The target is UPF0102 protein DDZ75_00970 from the Patescibacteria group, or possibly one domain of it: MAIQQEVGKLGEDIAVKYLKNKGYSIIDRNYWKKWGEIDIVAEKDGITHFVEVKSVSYVTPATGVTYKTPAFDPQDHMNTEKKHRLHKVIETYMYSKDVKSEYQVDLMLVYLEHETKTAKVDFIENIEL

The starting binder is an antibody Fv, numbered sequentially along each chain: VH: QVQLQQSGAELMKPGASVKISCKATGYTSKFYLDEWVKQRPGHGLEWIGEIIALFGETHYNEKFKGKATFTADKSSNTAYMQLSSLTSEDSAVYYCARLDGDDDKGIYYWGQGTSVTVSS VL: DIKMTQSPSSMYASLGERVTITCKASQDINGRINWFQQKPGKSPKTLIYRTSNLADGVPSRFSGSGSGQDYSLTISSLEYEDMGIYYCLQLRNAPSTFGSGTKLEIK

Structure prediction before any mutation:
Amino acid sequence: MAIQQEVGKLGEDIAVKYLKNKGYSIIDRNYWKKWGEIDIVAEKDGITHFVEVKSVSYVTPATGVTYKTPAFDPQDHMNTEKKHRLHKVIETYMYSKDVKSEYQVDLMLVYLEHETKTAKVDFIENIEL
Amino acid sequence: QVQLQQSGAELMKPGASVKISCKATGYTSKFYLDEWVKQRPGHGLEWIGEIIALFGETHYNEKFKGKATFTADKSSNTAYMQLSSLTSEDSAVYYCARLDGDDDKGIYYWGQGTSVTVSS
Amino acid sequence: DIKMTQSPSSMYASLGERVTITCKASQDINGRINWFQQKPGKSPKTLIYRTSNLADGVPSRFSGSGSGQDYSLTISSLEYEDMGIYYCLQLRNAPSTFGSGTKLEIK
């Protein structure tokens, strides 16, 4: 839906800004193959980072959505099928772009607070696929 | 340039099986996806399914499960589709098409088509 | 399955006219749509990939646009060699599904 696309796009833009502020170079965005996709490819200190971005609602208790529910922990965002697709497309990327460096896969959770128009980032480095 | 060469036309009896080959030549990535497409005379294109040989994965249109079976021989860069239990409904031109994983353009390379005619 | 509703099914147009062919998906396909041209007796040929990207060797008079469920292929100024059948294909979900085709003929 258009709203979910706007939320996802905003979350990805926030993720890019966050990474740049932390000294990452952004190499690629939205690398897509029919068998998988990579949200952000970044580089820092000679290491390639494949970053998955997930935007979630983060609201105050007064709005009924709490700040950390069990449904939003990191393992809930990366099911087995998603991990397999990401692994395949990373192999494709590394071959196609001749990536020789060490790499890791990171997860960035972007919590959007709609009432305050603010975002909170939880950057989880080096997740297992 | 990737080129896809399909096997020749087939005249088949009802109930038989046929195996169509699709050989890729020219430069290609080891990351590729081969698709199969049906076109009956006077009809549009119909997606049968796909095989990603490197990952050992197949996906079928539900309509063709049990009808079509995909295999591949990576060493000869050849994909195969077998159609079983042929009926007159299977009379069509069958295309293979390849999506190259090394190419950011997403261009499909098409075989020349294989005509299958099932006598009723 | 995602149904692709392509229109028109056929059309006549004059040389130099602007031609637009549309495909409507039954659900959001996030721009995962390709456009093909098929000449009589020939295999399909890719014109546009991922909504709006022109394939190599395709004349610049071809363009694609759209988002969500609604997509179009436009020929800005029709040429004789543009006659044929045009198909869209959604690549978002398996099974991938084609539109029913648009036969384009010149008056």

The target site joins a strand-and-loop stretch (W32, K33, K34, W35, E37) to helical residues Q5, K88, E91, T92, Y95 and S96, mixing aromatic rings with charged side chains. All structures and binding effects described here are computed, not measured.

Heavy-chain F55, in CDR-H2, packs against target W35 and K88. What does the mutation F55M do?

Result: The calculation disfavors it. The pose shifts, and methionine lies against target E91, T92 and Y95 instead, while heavy-chain E57 comes near the like charge of target E91. A flexible chain may be a poor substitute for the flat ring beside target W35.

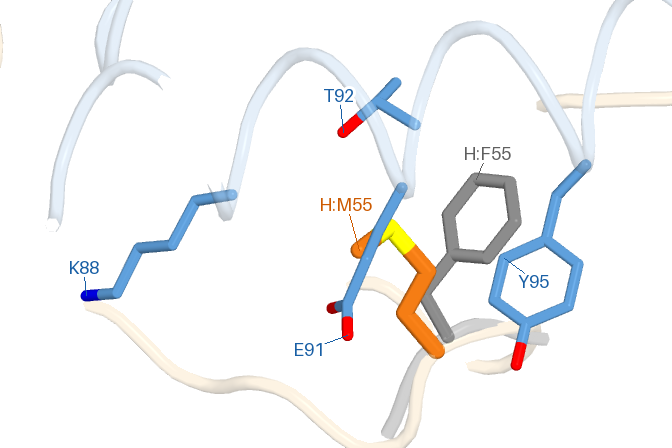
Heavy-chain F55M near target K88, E91, T92 and Y95, with the old binder overlaid on the new pose (old side chain gray, new orange, target blue). Only one of the repeated predictions is pictured each time, with dashes for its possible hydrogen bonds; the description keeps to bonds found in a majority of the models.

Heavy-chain G101, in CDR-H3, makes a backbone hydrogen bond to target K33. How does G101R fare?

Result: Arginine is disfavored. The hydrogen bond is lost and the residue only grazes target K33, perhaps because its positive charge sits poorly near the lysines.

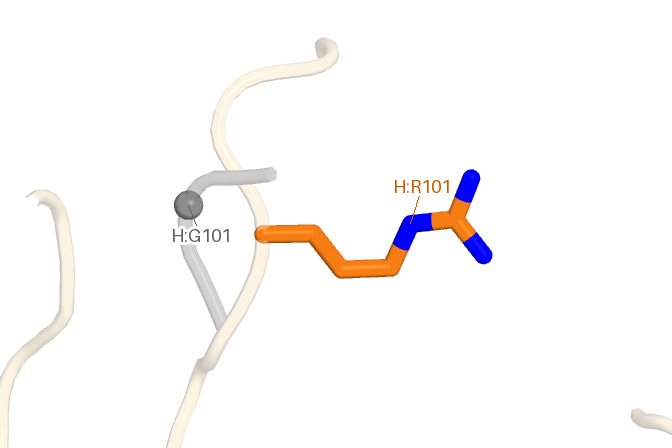
Heavy-chain G101R, with the old binder overlaid on the new pose and no target residue near enough to draw.

Heavy-chain E35 (CDR-H1) and D104 (CDR-H3) form salt bridges with target K34 and K33, respectively. What follows from E35G with D104S?

Result: The pair is strongly disfavored, and the calculation finds no reliable placement for the binder. Removing acidic partners of both lysines is a plausible cause, though the separate effects are unknown.

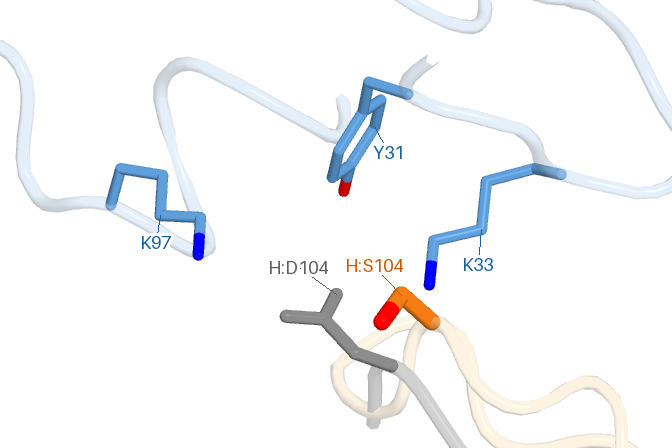
Heavy-chain D104S with target Y31, K33 and K97.

Heavy-chain D103, in CDR-H3, hydrogen-bonds to target K33 through the backbone. What about D103G?

Result: The calculation favors this candidate, which becomes the parent sequence. The same bond remains, so the contacts do not explain the gain. Glycine may let the loop settle more easily.

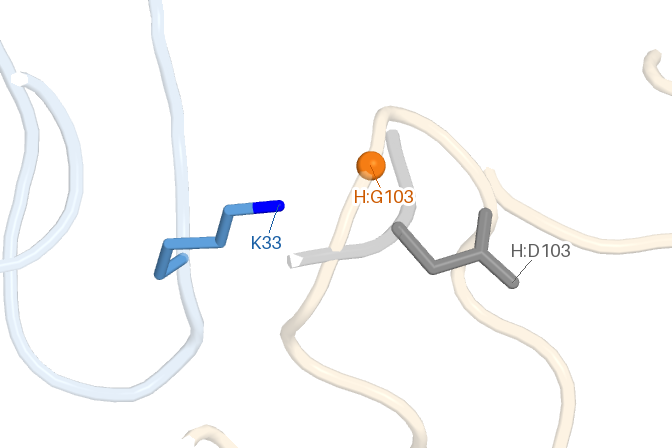
Heavy-chain D103G with target K33.

In this parent sequence, heavy-chain F31 of CDR-H1 rests against target W35, T92 and Y95. What happens with F31Y?

Result: The added hydroxyl is disfavored. Tyrosine keeps target W35 and T92 but loses Y95, and heavy-chain L33 and L99 stop packing against target K34. The longer, more polar side chain may disturb the surrounding fit.

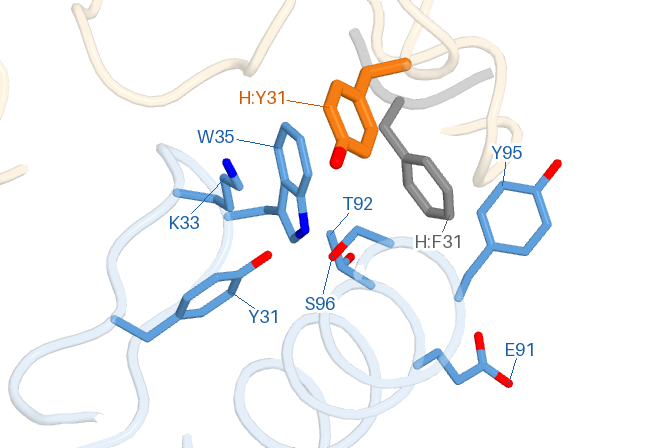
Heavy-chain F31Y with target Y31, K33, W35, E91, T92, Y95 and S96.

Its neighbor, heavy-chain Y32, only brushes target W35. How does Y32V compare?

Result: This mutation is disfavored by the calculation. Valine makes no lasting target contact. So little contact is lost that the ring may matter more for supporting the binder's own loop.

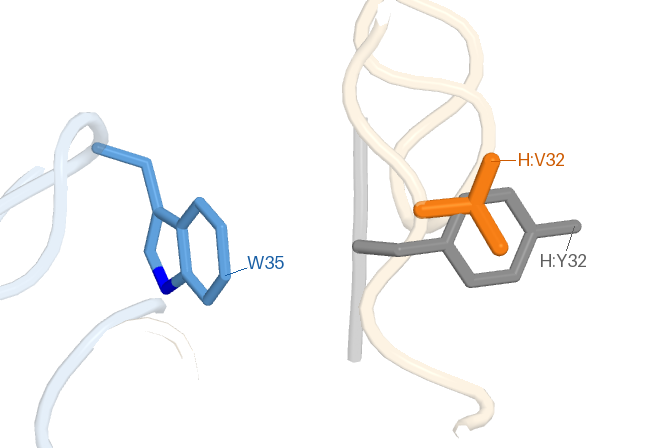
Heavy-chain Y32V with target W35.

Heavy-chain F31 packs against target W35, T92 and Y95, while heavy-chain D104 now just grazes target Y31, K33 and K97. What if F31Y is combined with D104S?

Result: The calculation strongly disfavors the combination. Tyrosine keeps target T92 and Y95 but loses W35, and serine has no stable contact. Since F31Y alone costs less, D104S seems to add to the penalty, possibly by removing negative charge near the lysines.

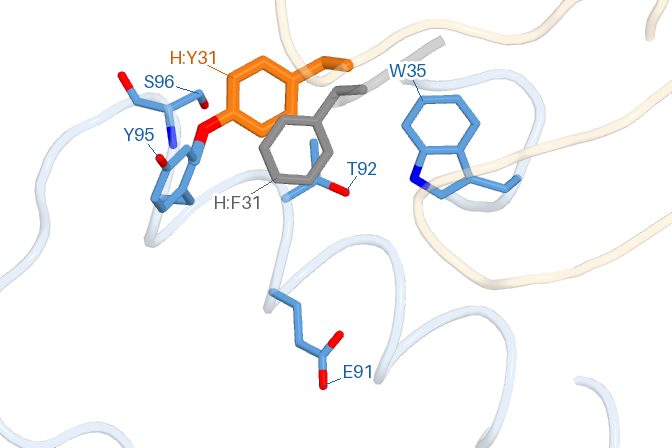
Heavy-chain F31Y with target W35, E91, T92, Y95 and S96.

Heavy-chain G106, in CDR-H3, has no regular target contact, and light-chain L91, in CDR-L3, packs against target W32 and K34. How do G106S and L91I fare together?

Result: They are favored, and both enter the parent sequence. Serine lightly touches target W32 and isoleucine keeps leucine's partners, although heavy-chain I52 loses contact with target W35. The fit around target W32 may improve, but neither mutation can be credited alone.

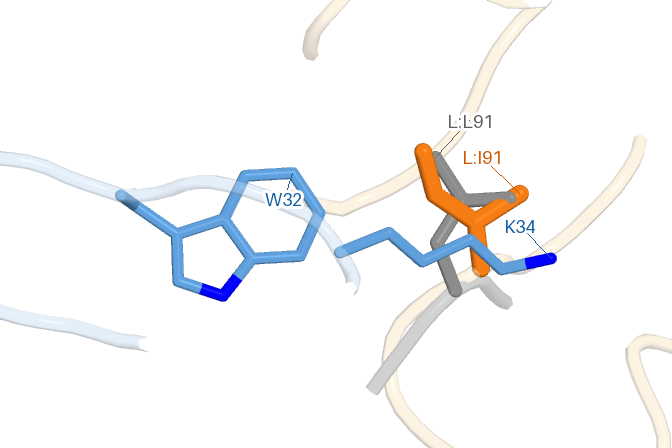
Light-chain L91I with target W32 and K34.

Heavy-chain G103 has its backbone bond to target K33, and light-chain S96, in CDR-L3, hydrogen-bonds to target K34. What comes of G103N with S96V?

Result: This candidate is strongly disfavored. Asparagine preserves the backbone bond, but valine has no hydroxyl and hardly reaches target K34. The lysine's loss of a polar partner, reduced loop freedom, or both could be responsible.

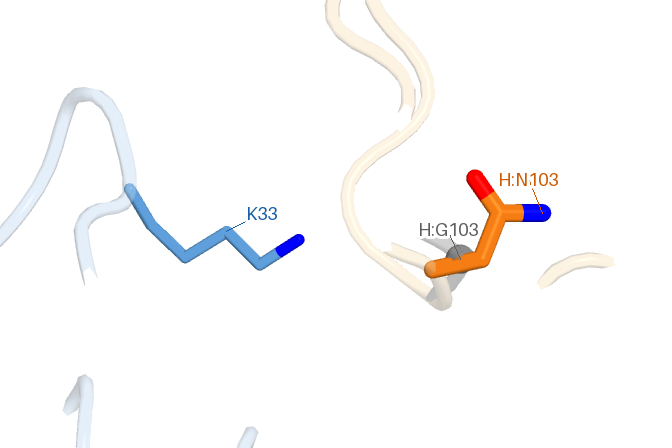
Heavy-chain G103N with target K33.

Heavy-chain E57, in CDR-H2, packs against target K88 and forms a salt bridge with it, while heavy-chain G101 bonds to target K33 through the backbone. What do E57D and G101Q do?

Result: The calculation favors the pair, giving a new parent sequence. The shorter aspartate keeps the salt bridge without the packing. Glutamine retains the backbone bond, packs against target W32 and K33, and hydrogen-bonds to the backbone of target K34. Its neutral amide may suit this spot better than arginine's charge, though E57D could also contribute.

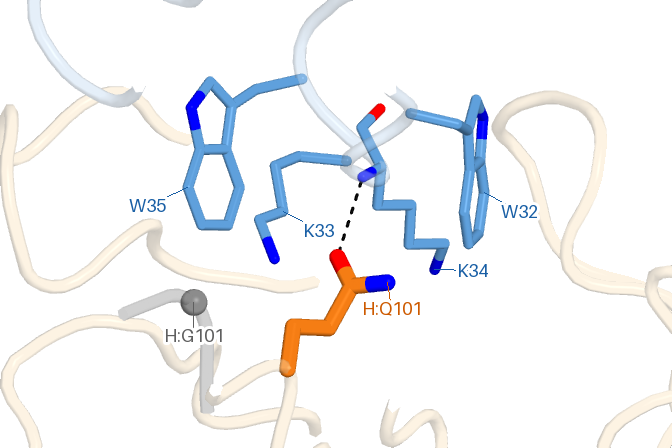
Heavy-chain G101Q with target W32, K33, K34 and W35.

Heavy-chain F55 now lies against target W35, K88 and E91. What is the effect of F55E?

Result: Glutamate is disfavored. It still packs against target K88, but loses W35 and sits near the negative charge of E91. Lost ring packing and repulsion probably both count against it.

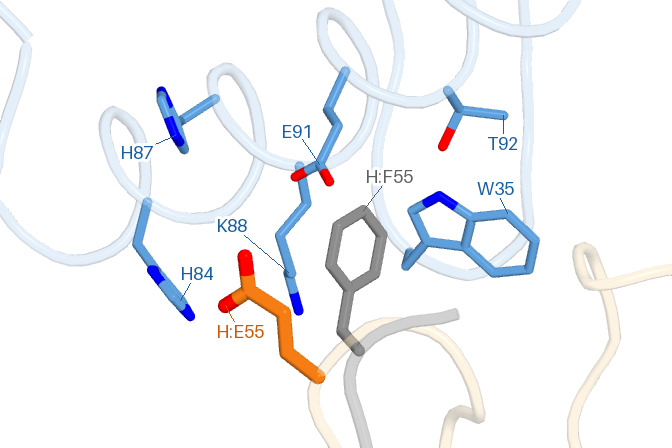
Heavy-chain F55E with target W35, H84, H87, K88, E91 and T92.

Heavy-chain F55 has those same partners, and heavy-chain S106 skims target W32. How does F55Y with S106V compare?

Result: The calculation disfavors this candidate. Tyrosine keeps target K88 and hydrogen-bonds to E91, and valine packs against target W32. However, position 55 again loses target W35, and heavy-chain L54 leaves target T92. The new contacts apparently fail to compensate, though either mutation could carry the cost.

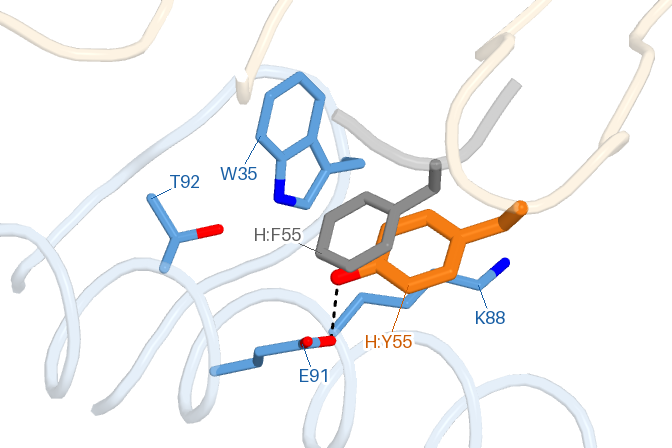
Heavy-chain F55Y with target W35, K88, E91 and T92.

Target K34 forms a salt bridge with heavy-chain E35 and a hydrogen bond with light-chain S96. What happens with E35D and S96Y?

Result: Together they are disfavored. Aspartate keeps the salt bridge, while tyrosine packs against the lysine in place of serine's hydrogen bond. Heavy-chain Y108 gains a hydrogen bond to target K34, and heavy-chain E50 stops packing against it. A shorter acid and a bulkier neighbor may fit the lysine less well.

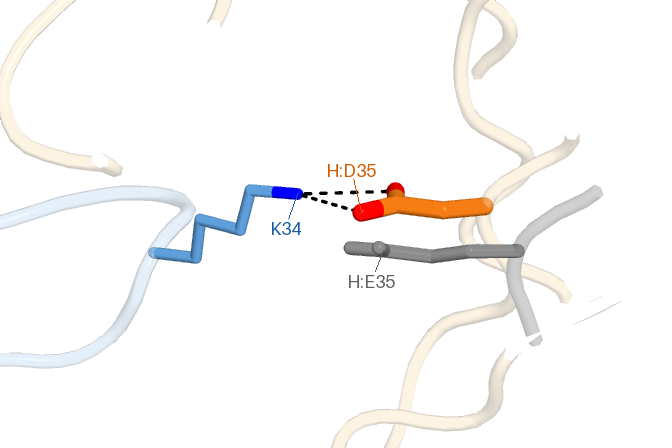
Heavy-chain E35D with target K34.

Heavy-chain F55 contacts target W35, K88 and E91, while heavy-chain Q101 packs against target W32 and K33 and hydrogen-bonds to K33 and K34. What about F55L with Q101D?

Result: The pair is strongly disfavored by the calculation. The pose shifts, and leucine moves to target T92 and Y95, much as methionine did. Aspartate keeps the backbone bond and adds a salt bridge to target K33, but gives up glutamine's packing and its bond to target K34. Losses at both positions may outweigh the new charge pair.

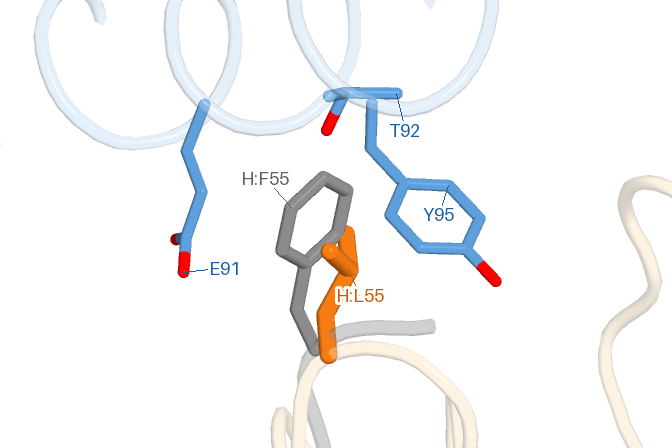
Heavy-chain F55L near target E91, T92 and Y95, with the old binder overlaid on the new pose.

The best design overall carries heavy-chain E57D, G101Q, D103G and G106S with light-chain L91I. The calculation strongly favors it over the start and models its interface with confidence: VH: QVQLQQSGAELMKPGASVKISCKATGYTSKFYLDEWVKQRPGHGLEWIGEIIALFGDTHYNEKFKGKATFTADKSSNTAYMQLSSLTSEDSAVYYCARLDQDGDKSIYYWGQGTSVTVSS VL: DIKMTQSPSSMYASLGERVTITCKASQDINGRINWFQQKPGKSPKTLIYRTSNLADGVPSRFSGSGSGQDYSLTISSLEYEDMGIYYCLQIRNAPSTFGSGTKLEIK

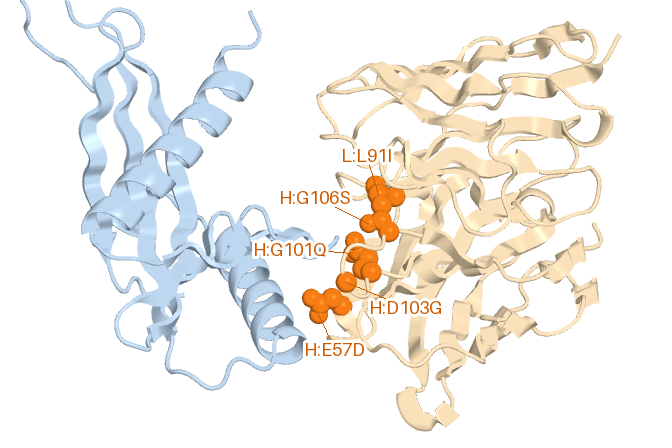
The whole final complex, with the target pale blue, the binder pale orange and side chains that differ from the start as orange spheres.

What does this target want from a binder? The predictions favor acidic and small polar partners for its lysines: heavy-chain E35 and E50 and light-chain S96 around target K34, and an acid at heavy-chain 57 for target K88. Heavy-chain D104 also seems worth keeping despite its marginal contact.

The modelled packing relies on phenylalanine at heavy-chain 55, against target W35, K88 and E91, and at heavy-chain 31, against target T92, Y95 and S96. Aliphatic side chains at heavy-chain 33 and 52 cover target W35, and one at light-chain 91 meets target W32 and K34. In CDR-H3, glycine is favored at 103, while glutamine at 101 and serine at 106 are each favored as part of a pair.

The predictions argue against replacing either phenylalanine, even with tyrosine, removing the ring of heavy-chain Y32, or placing a charge at heavy-chain 101. They also caution against stripping polar partners from target K34. An added hydrogen bond or salt bridge does not ensure better predicted binding when existing packing is lost.